User: A lone tyrosine sits among serine- and threonine-rich strands at a site on the DUF4493 domain-containing protein of Phocaeicola barnesiae.

The target sequence: MKQTILYFIAGLFLLTGCTQEEPSLTESNQVGYLTVEDLTLQQAELISVGSRAVDADLYVEITDTKATTTYNLGTVPAKIELAVGTCTVKAYNAAYKDNTTNAAKYYAETTVEIKEGKVEYLSLEVPMVNYGVTLSLPDNFSDWFSDYTFSIGKSAATETFSLKEDEVIYFDYQKGDVLSYSLKVTSKEEADGTFTQTGSYGSDEGKAIESGKIYQIIYNWETKALEMN

The starting nanobody: DVQLQESGGGLVQAGGSLRLSCAASGSSISDYLMGWWRQAPGKEREFVARIETNGDTYLADSVKGRFTISIDSAENTLALQMNRLKPEDTAVYYCFAFLEGFYWGQGTQVTVSS

Predicted structure:
Amino acid sequence: MKQTILYFIAGLFLLTGCTQEEPSLTESNQVGYLTVEDLTLQQAELISVGSRAVDADLYVEITDTKATTTYNLGTVPAKIELAVGTCTVKAYNAAYKDNTTNAAKYYAETTVEIKEGKVEYLSLEVPMVNYGVTLSLPDNFSDWFSDYTFSIGKSAATETFSLKEDEVIYFDYQKGDVLSYSLKVTSKEEADGTFTQTGSYGSDEGKAIESGKIYQIIYNWETKALEMN
Amino acid sequence: DVQLQESGGGLVQAGGSLRLSCAASGSSISDYLMGWWRQAPGKEREFVARIETNGDTYLADSVKGRFTISIDSAENTLALQMNRLKPEDTAVYYCFAFLEGFYWGQGTQVTVSS
């Protein structure tokens, strides 16, 4: 018994008869397949922040010549049937999709050529497309200081944010972004009182803010100043 | 709290010079990160220059070698010396201060004719 699918090609039937019957052209519904082998978050440059919940929120959006289908990563079929041609694959997290403020945003896009009856394999690292800032204080900071306030903002914006040690604040990336920040500390040495150090990053040649990084601001014991690590 | 008032803007021909001043009141500017931003018509604000509390200065690549930022602590003023001006420098120039929050002046217009 022959295999299941018959195709008719227009113009191949040169039938002359008493009927006006001509085989109708059947549009070819040629398909191929895609297997998503691995789709992982790219580790942010400079410091790795434990954002383990982000891995569970990835979406995979697949557009072939016929349709767009979106999956949660855990629901992606082992083998996806797609129309032959160029297929666009997008991967992103919920924060990117929803444009969530103050959250890490991940996005990648690629194309795959789907060929009739072939299985294509895709692995993709999904980079962070915004950037973050964190504050790191030395372990014995509280031996010398009784209190601190850390303030940060983008210099083109009017908003500022307070940030505690080991918290991360995320900013949407724009080329030319400049950060301004300050750390106000209260010394346990009462004669020293309260003082504030300021800093800025992103305006110097060779020190431009880039997407995909988490910048660490540190307090240096020896210089008693804020530094970008 | 610091209040900022810019002055020194105006019309100048290309190749000319202007000096902007930013008078601060309510606080000593030596406690603040101080600087200048500008906004050309139909464009977003862009960084021009800053001076940090330790006295270090930083300028945008587009103005390096032409602009100089400075502080006069006795007069509690920030200055921007602008030399070899180009039509591309036409903008409203804003003084800013940062210490735990942002403080902005109202801006001064600089127009460079070709």

How should I read each step?

Model: Each compares a variant with the running best, initially the starting nanobody. All structures and effects on binding are computed, not measured. Numbering is sequential along each chain and follows no antibody scheme.

User: Does Tyr58Gly + Phe102Leu improve binding to the target?

Model: No, it is predicted to be roughly neutral. In the binder's CDR2, glycine gives up most of Tyr58's contact with target Asp204. In CDR3, Phe102 covers target Gly153, Lys154, Ser155, Thr158, Thr160 and Ser180, while leucine lies against Thr158 through Thr160. Neither ring seems essential, but neither replacement is kept.

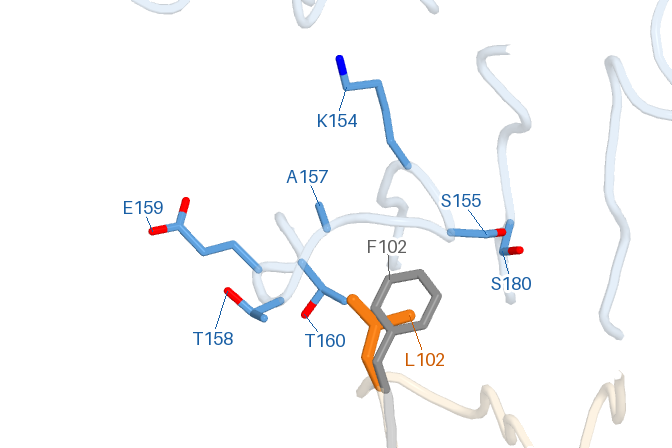
Phe102Leu, with the old side chain gray, the new one orange, and target residues including Thr158 and Thr160 blue. Dashes in these pictures mark polar contacts in a single prediction; some don't hold up in repeat predictions, and the text doesn't count them.

User: Is Phe98Gln better, worse or a tie?

Model: Far worse, by prediction. CDR3's Phe98 rests against target Ser151, Ser180, Tyr181 and Ser182. The variant has no reliable pose, but a polar amide probably replaces that broad packing surface poorly.

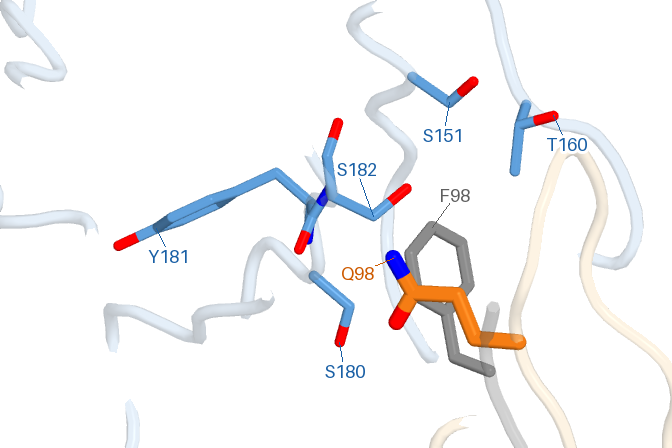
Phe98Gln beside target Ser151, Ser180 and Tyr181.

User: Tighter or looser binding after Phe96Leu + Phe98Leu?

Model: Much looser, as modelled. CDR3 loses both Phe96, which only grazes target Ser180, and the well-packed Phe98. The variant cannot be placed confidently, and the two effects cannot be separated.

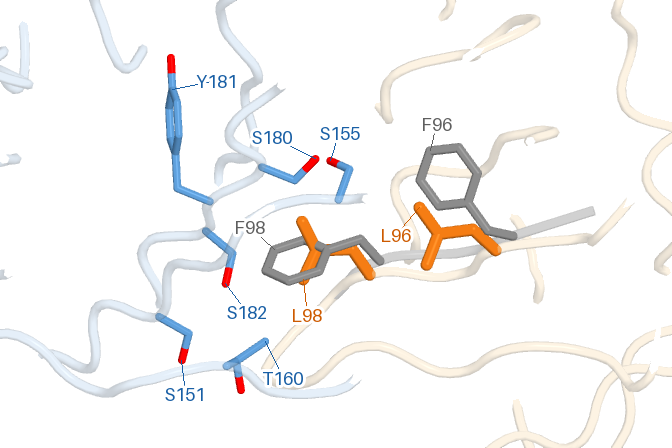
Phe96Leu + Phe98Leu near target Ser155, Ser180 and Tyr181.

User: Should I expect Tyr58His to leave binding intact, or change it?

Model: Expect it to stay about intact. Histidine hydrogen-bonds to target Asp204 where tyrosine leans against it, apparently an even trade. The running best keeps tyrosine.

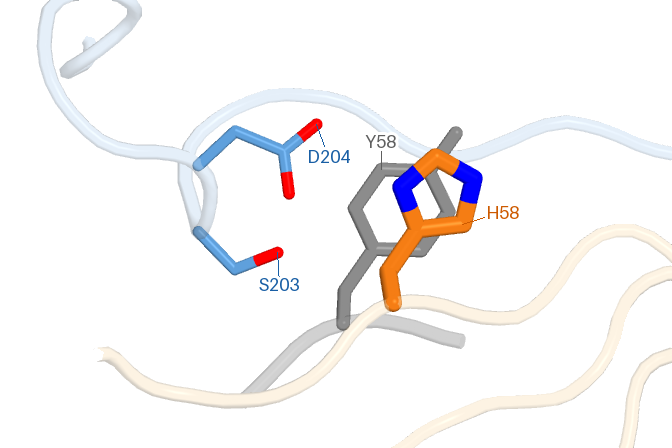
Tyr58His beside target Ser203 and Asp204.

User: Does Glu100Tyr + Phe102His bind less or more avidly than the running best?

Model: Far less avidly, in the prediction. In CDR3, Tyr100 keeps the backbone hydrogen bond to target Thr160, loses the one to Ser182, and reaches Lys184 and Thr196. Binder His102 bonds to the target backbone at Lys154 and Ala157. Meanwhile, binder Thr53 loses its hold on target Thr198, so the new contacts may come at CDR2's expense.

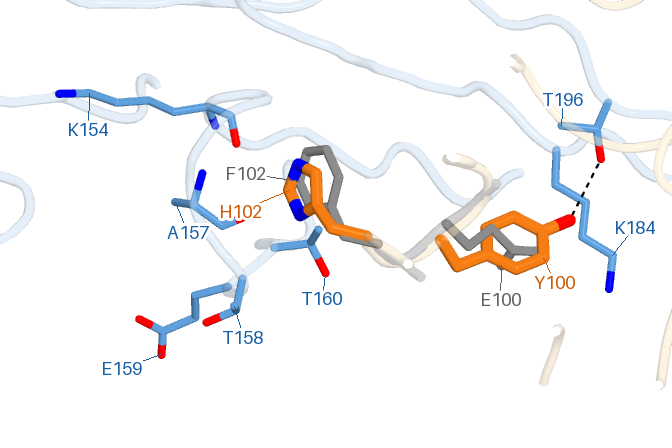
Glu100Tyr + Phe102His with target Lys154, Ala157, Lys184 and Thr196.

User: Does Glu100Gln improve binding?

Model: No, predicted binding worsens. Glutamine touches target Ser151 and retains the backbone bond to Thr160, but the bond to Ser182 passes to binder Leu99. Losing the negative charge near target Lys184 might matter, although no salt bridge is modelled there.

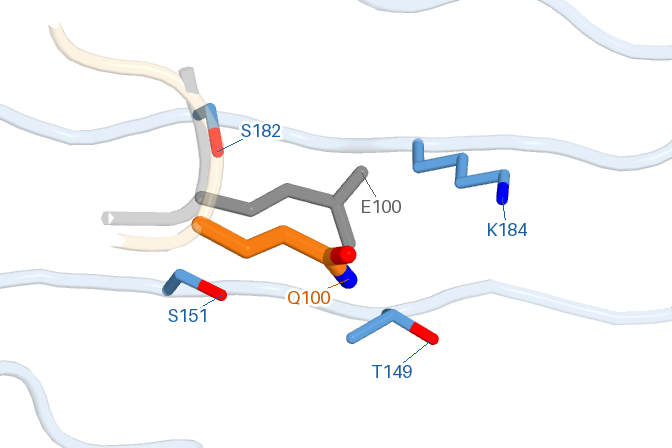
Glu100Gln near target Ser151, Ser182 and Lys184.

User: How would you tag Phe98Ser: better, worse or tie?

Model: Worse, as computed. Serine only brushes target Ser180 and Thr198, and binder Glu100 loses its backbone bond to target Ser182. Serine is probably too small to cover the strands as the ring does.

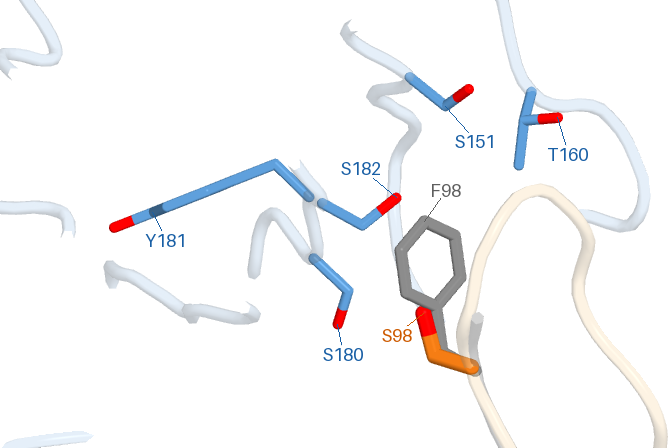
Phe98Ser with target Ser180, Tyr181 and Ser182.

User: Tighter or looser after Phe102Trp?

Model: Much looser, by prediction. No dependable pose emerges to explain it. The larger indole may not fit where phenylalanine meets the target loop around Ser155 and Thr160.

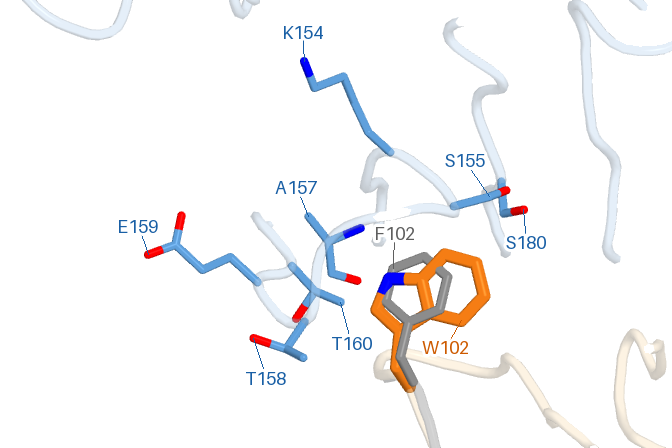
Phe102Trp beside target Ser155, Thr158 and Thr160.

User: Should Phe98Tyr + Leu99Arg preserve binding, or change it?

Model: It is predicted to change it greatly for the worse. The pair adds a hydroxyl to the ring facing target Tyr181 and puts a charge where CDR3's Leu99 meets target Thr196. Either could be costly to bury, but without a trustworthy pose the cause stays open.

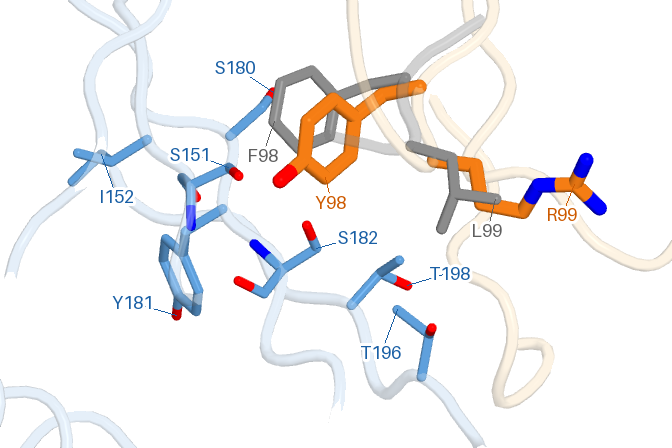
Phe98Tyr + Leu99Arg laid onto the earlier design's pose, near target Tyr181 and Thr196.

User: Does Phe98Met bind less or more avidly than the running best?

Model: About equally avidly, as modelled. Methionine keeps the ring's target partners and adds Thr160, suggesting that a long, nonpolar side chain can serve without being aromatic. It is not carried forward.

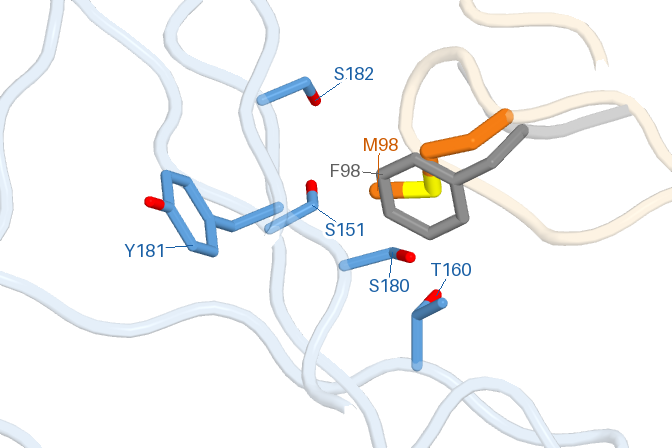
Phe98Met among target Ser151, Thr160 and Tyr181.

User: Does Phe98Leu + Gly101Ala improve binding?

Model: No, computed binding is far worse. The variant finds no convincing pose. Branched leucine may fit the strands poorly, or CDR3 may need the flexibility of Gly101, which hardly meets target Thr160.

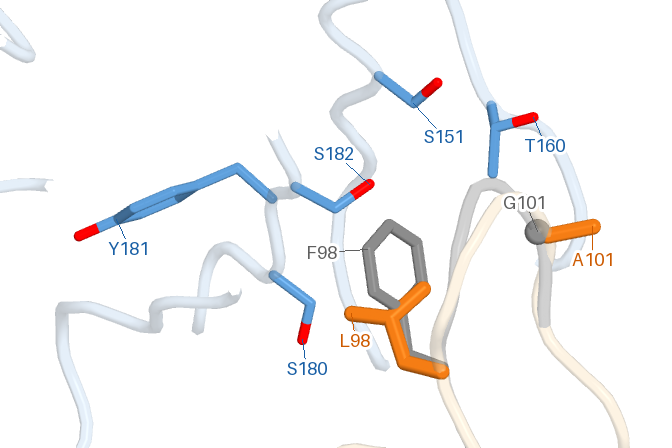
Phe98Leu + Gly101Ala laid onto the earlier design's pose, near target Thr160 and Tyr181.

User: Better, worse or tie for Leu33Ala + Phe98Gln?

Model: Worse, by prediction. In CDR1, Ala33 settles against target Thr198, which leucine only skims, and binder Arg50 and Glu52 gain hydrogen bonds. However, Gln98 scarcely reaches the target strand from Ser180 to Ser182. The added polar contacts apparently cannot repay the lost packing.

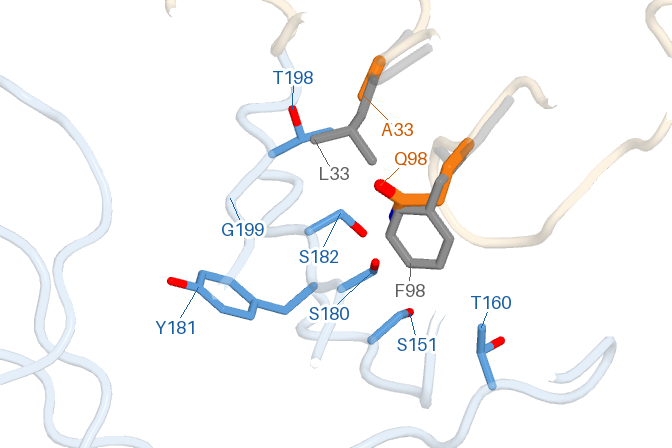
Leu33Ala + Phe98Gln with target Ser180, Tyr181 and Thr198.

User: Tighter or looser after Glu52Asp?

Model: Tighter, as modelled, and this becomes the running best. In CDR2, glutamate lightly touches target Gly199 and Ser200, while the shorter aspartate keeps the charge and grazes only Ser200. These contacts do not explain the gain.

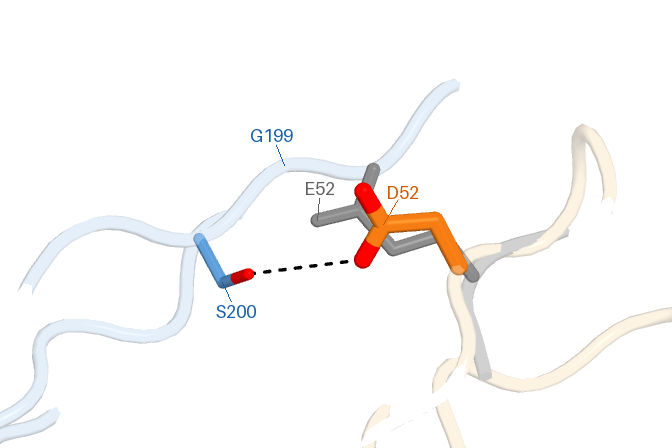
Glu52Asp beside target Gly199 and Ser200.

User: Should I expect Thr53Ser + Phe102Ser to leave binding intact, or change it?

Model: Expect a predicted change for the better, and both join Glu52Asp in the running best. Binder Ser53 keeps threonine's packing and hydrogen bond with target Thr198 and adds bonds involving each partner's backbone. Binder Ser102 largely releases the target loop, while Phe96 gains contact with target Ser155 and Phe98 with target Ile152. Smaller side chains may let the binder settle closer, though neither replacement can take sole credit.

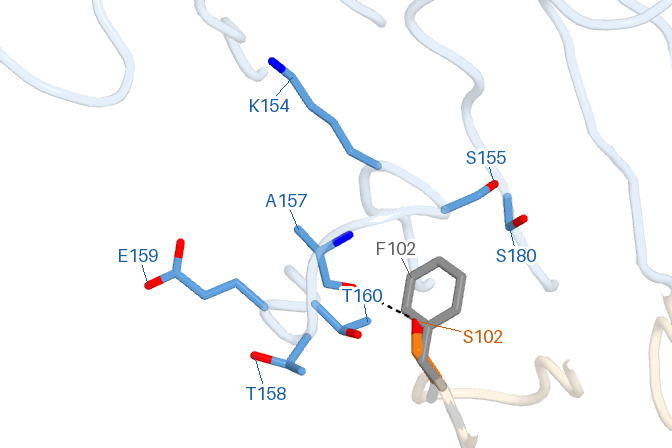
Phe102Ser near target Lys154, Ser155, Ala157 and Thr160.

User: Does Phe98Arg bind less or more avidly than this running best?

Model: Far less avidly, by prediction. Arginine leaves target Ile152 and Ser180 through Ser182, bonding instead to Ala157's backbone as the pose shifts. Its charged tip probably suits that uncharged patch poorly.

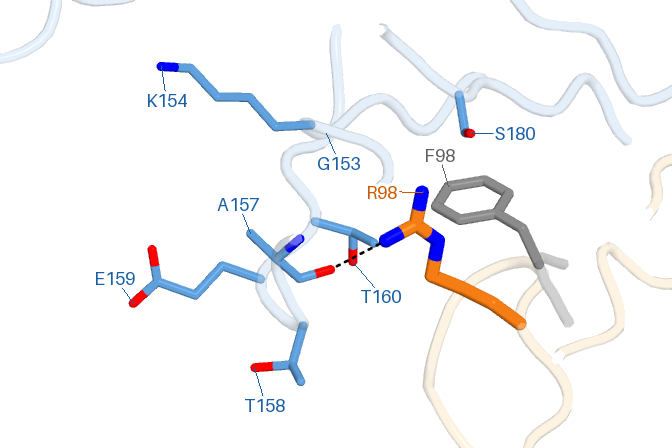
Phe98Arg with target Ala157, Thr160 and Ser180.

User: Does Phe98Leu + Leu99Asp improve binding?

Model: No, modelled binding is far worse. Of the ring's target partners, Leu98 retains only Thr160, while binder Asp99 loses leucine's contact with target Thr196. The pose shifts, plausibly because neighbouring nonpolar supports weaken together.

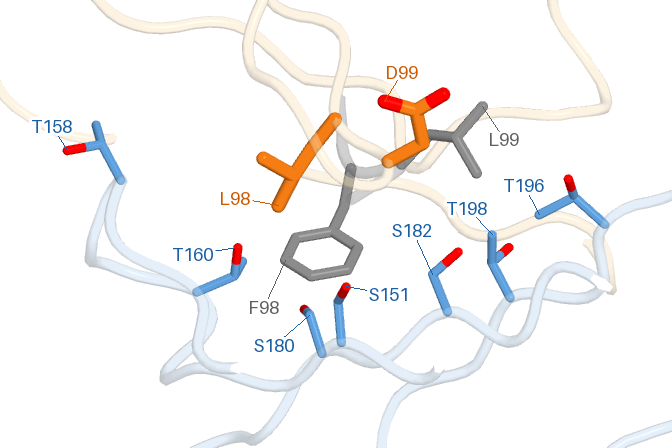
Phe98Leu + Leu99Asp near target Thr160, Ser182 and Thr196.

User: Which design is best overall?

Model: The one carrying Glu52Asp + Thr53Ser + Phe102Ser, predicted to bind far better than the start, with a confidently modelled interface.

Its sequence: DVQLQESGGGLVQAGGSLRLSCAASGSSISDYLMGWWRQAPGKEREFVARIDSNGDTYLADSVKGRFTISIDSAENTLALQMNRLKPEDTAVYYCFAFLEGSYWGQGTQVTVSS

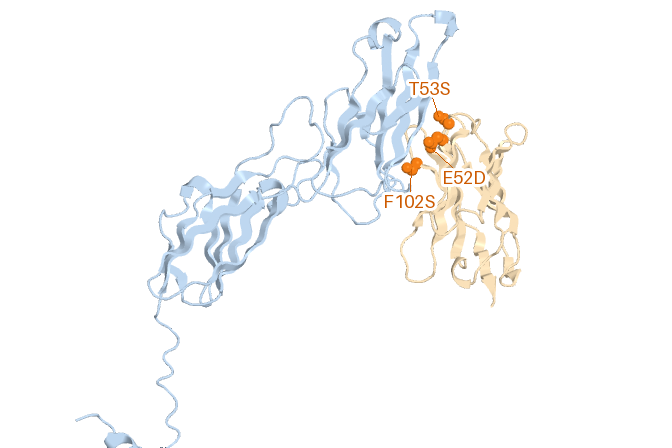
The whole final complex, with the target pale blue, the binder pale orange, and side chains that differ from the start as orange spheres.

User: What does this target want from a binder?

Model: The predictions favor a large nonpolar side chain at binder position 98, phenylalanine or methionine, across target Ser180, Tyr181 and Ser182. Beside it, they favor Glu100, whose backbone bonds to target Ser182. Binder Leu99 covers target Thr196, though its contribution is never isolated. In CDR2, they favor aspartate at 52 and a serine at 53 bonding to target Thr198, the latter together with a small serine at 102 in CDR3.

The final model also has framework Trp37 and Phe47 against target loops, and salt bridges from binder Arg50 and Lys64 to target Asp204 and Glu205 respectively, although no step probes these. Binder position 58 appears tolerant.

The predictions argue against serine, glutamine or arginine at 98, tryptophan at 102 and glutamine at 100. Leucine and tyrosine at 98 are also suspect, but appear only alongside other replacements. Extra hydrogen bonds seem a poor trade for losing the packing around target Tyr181.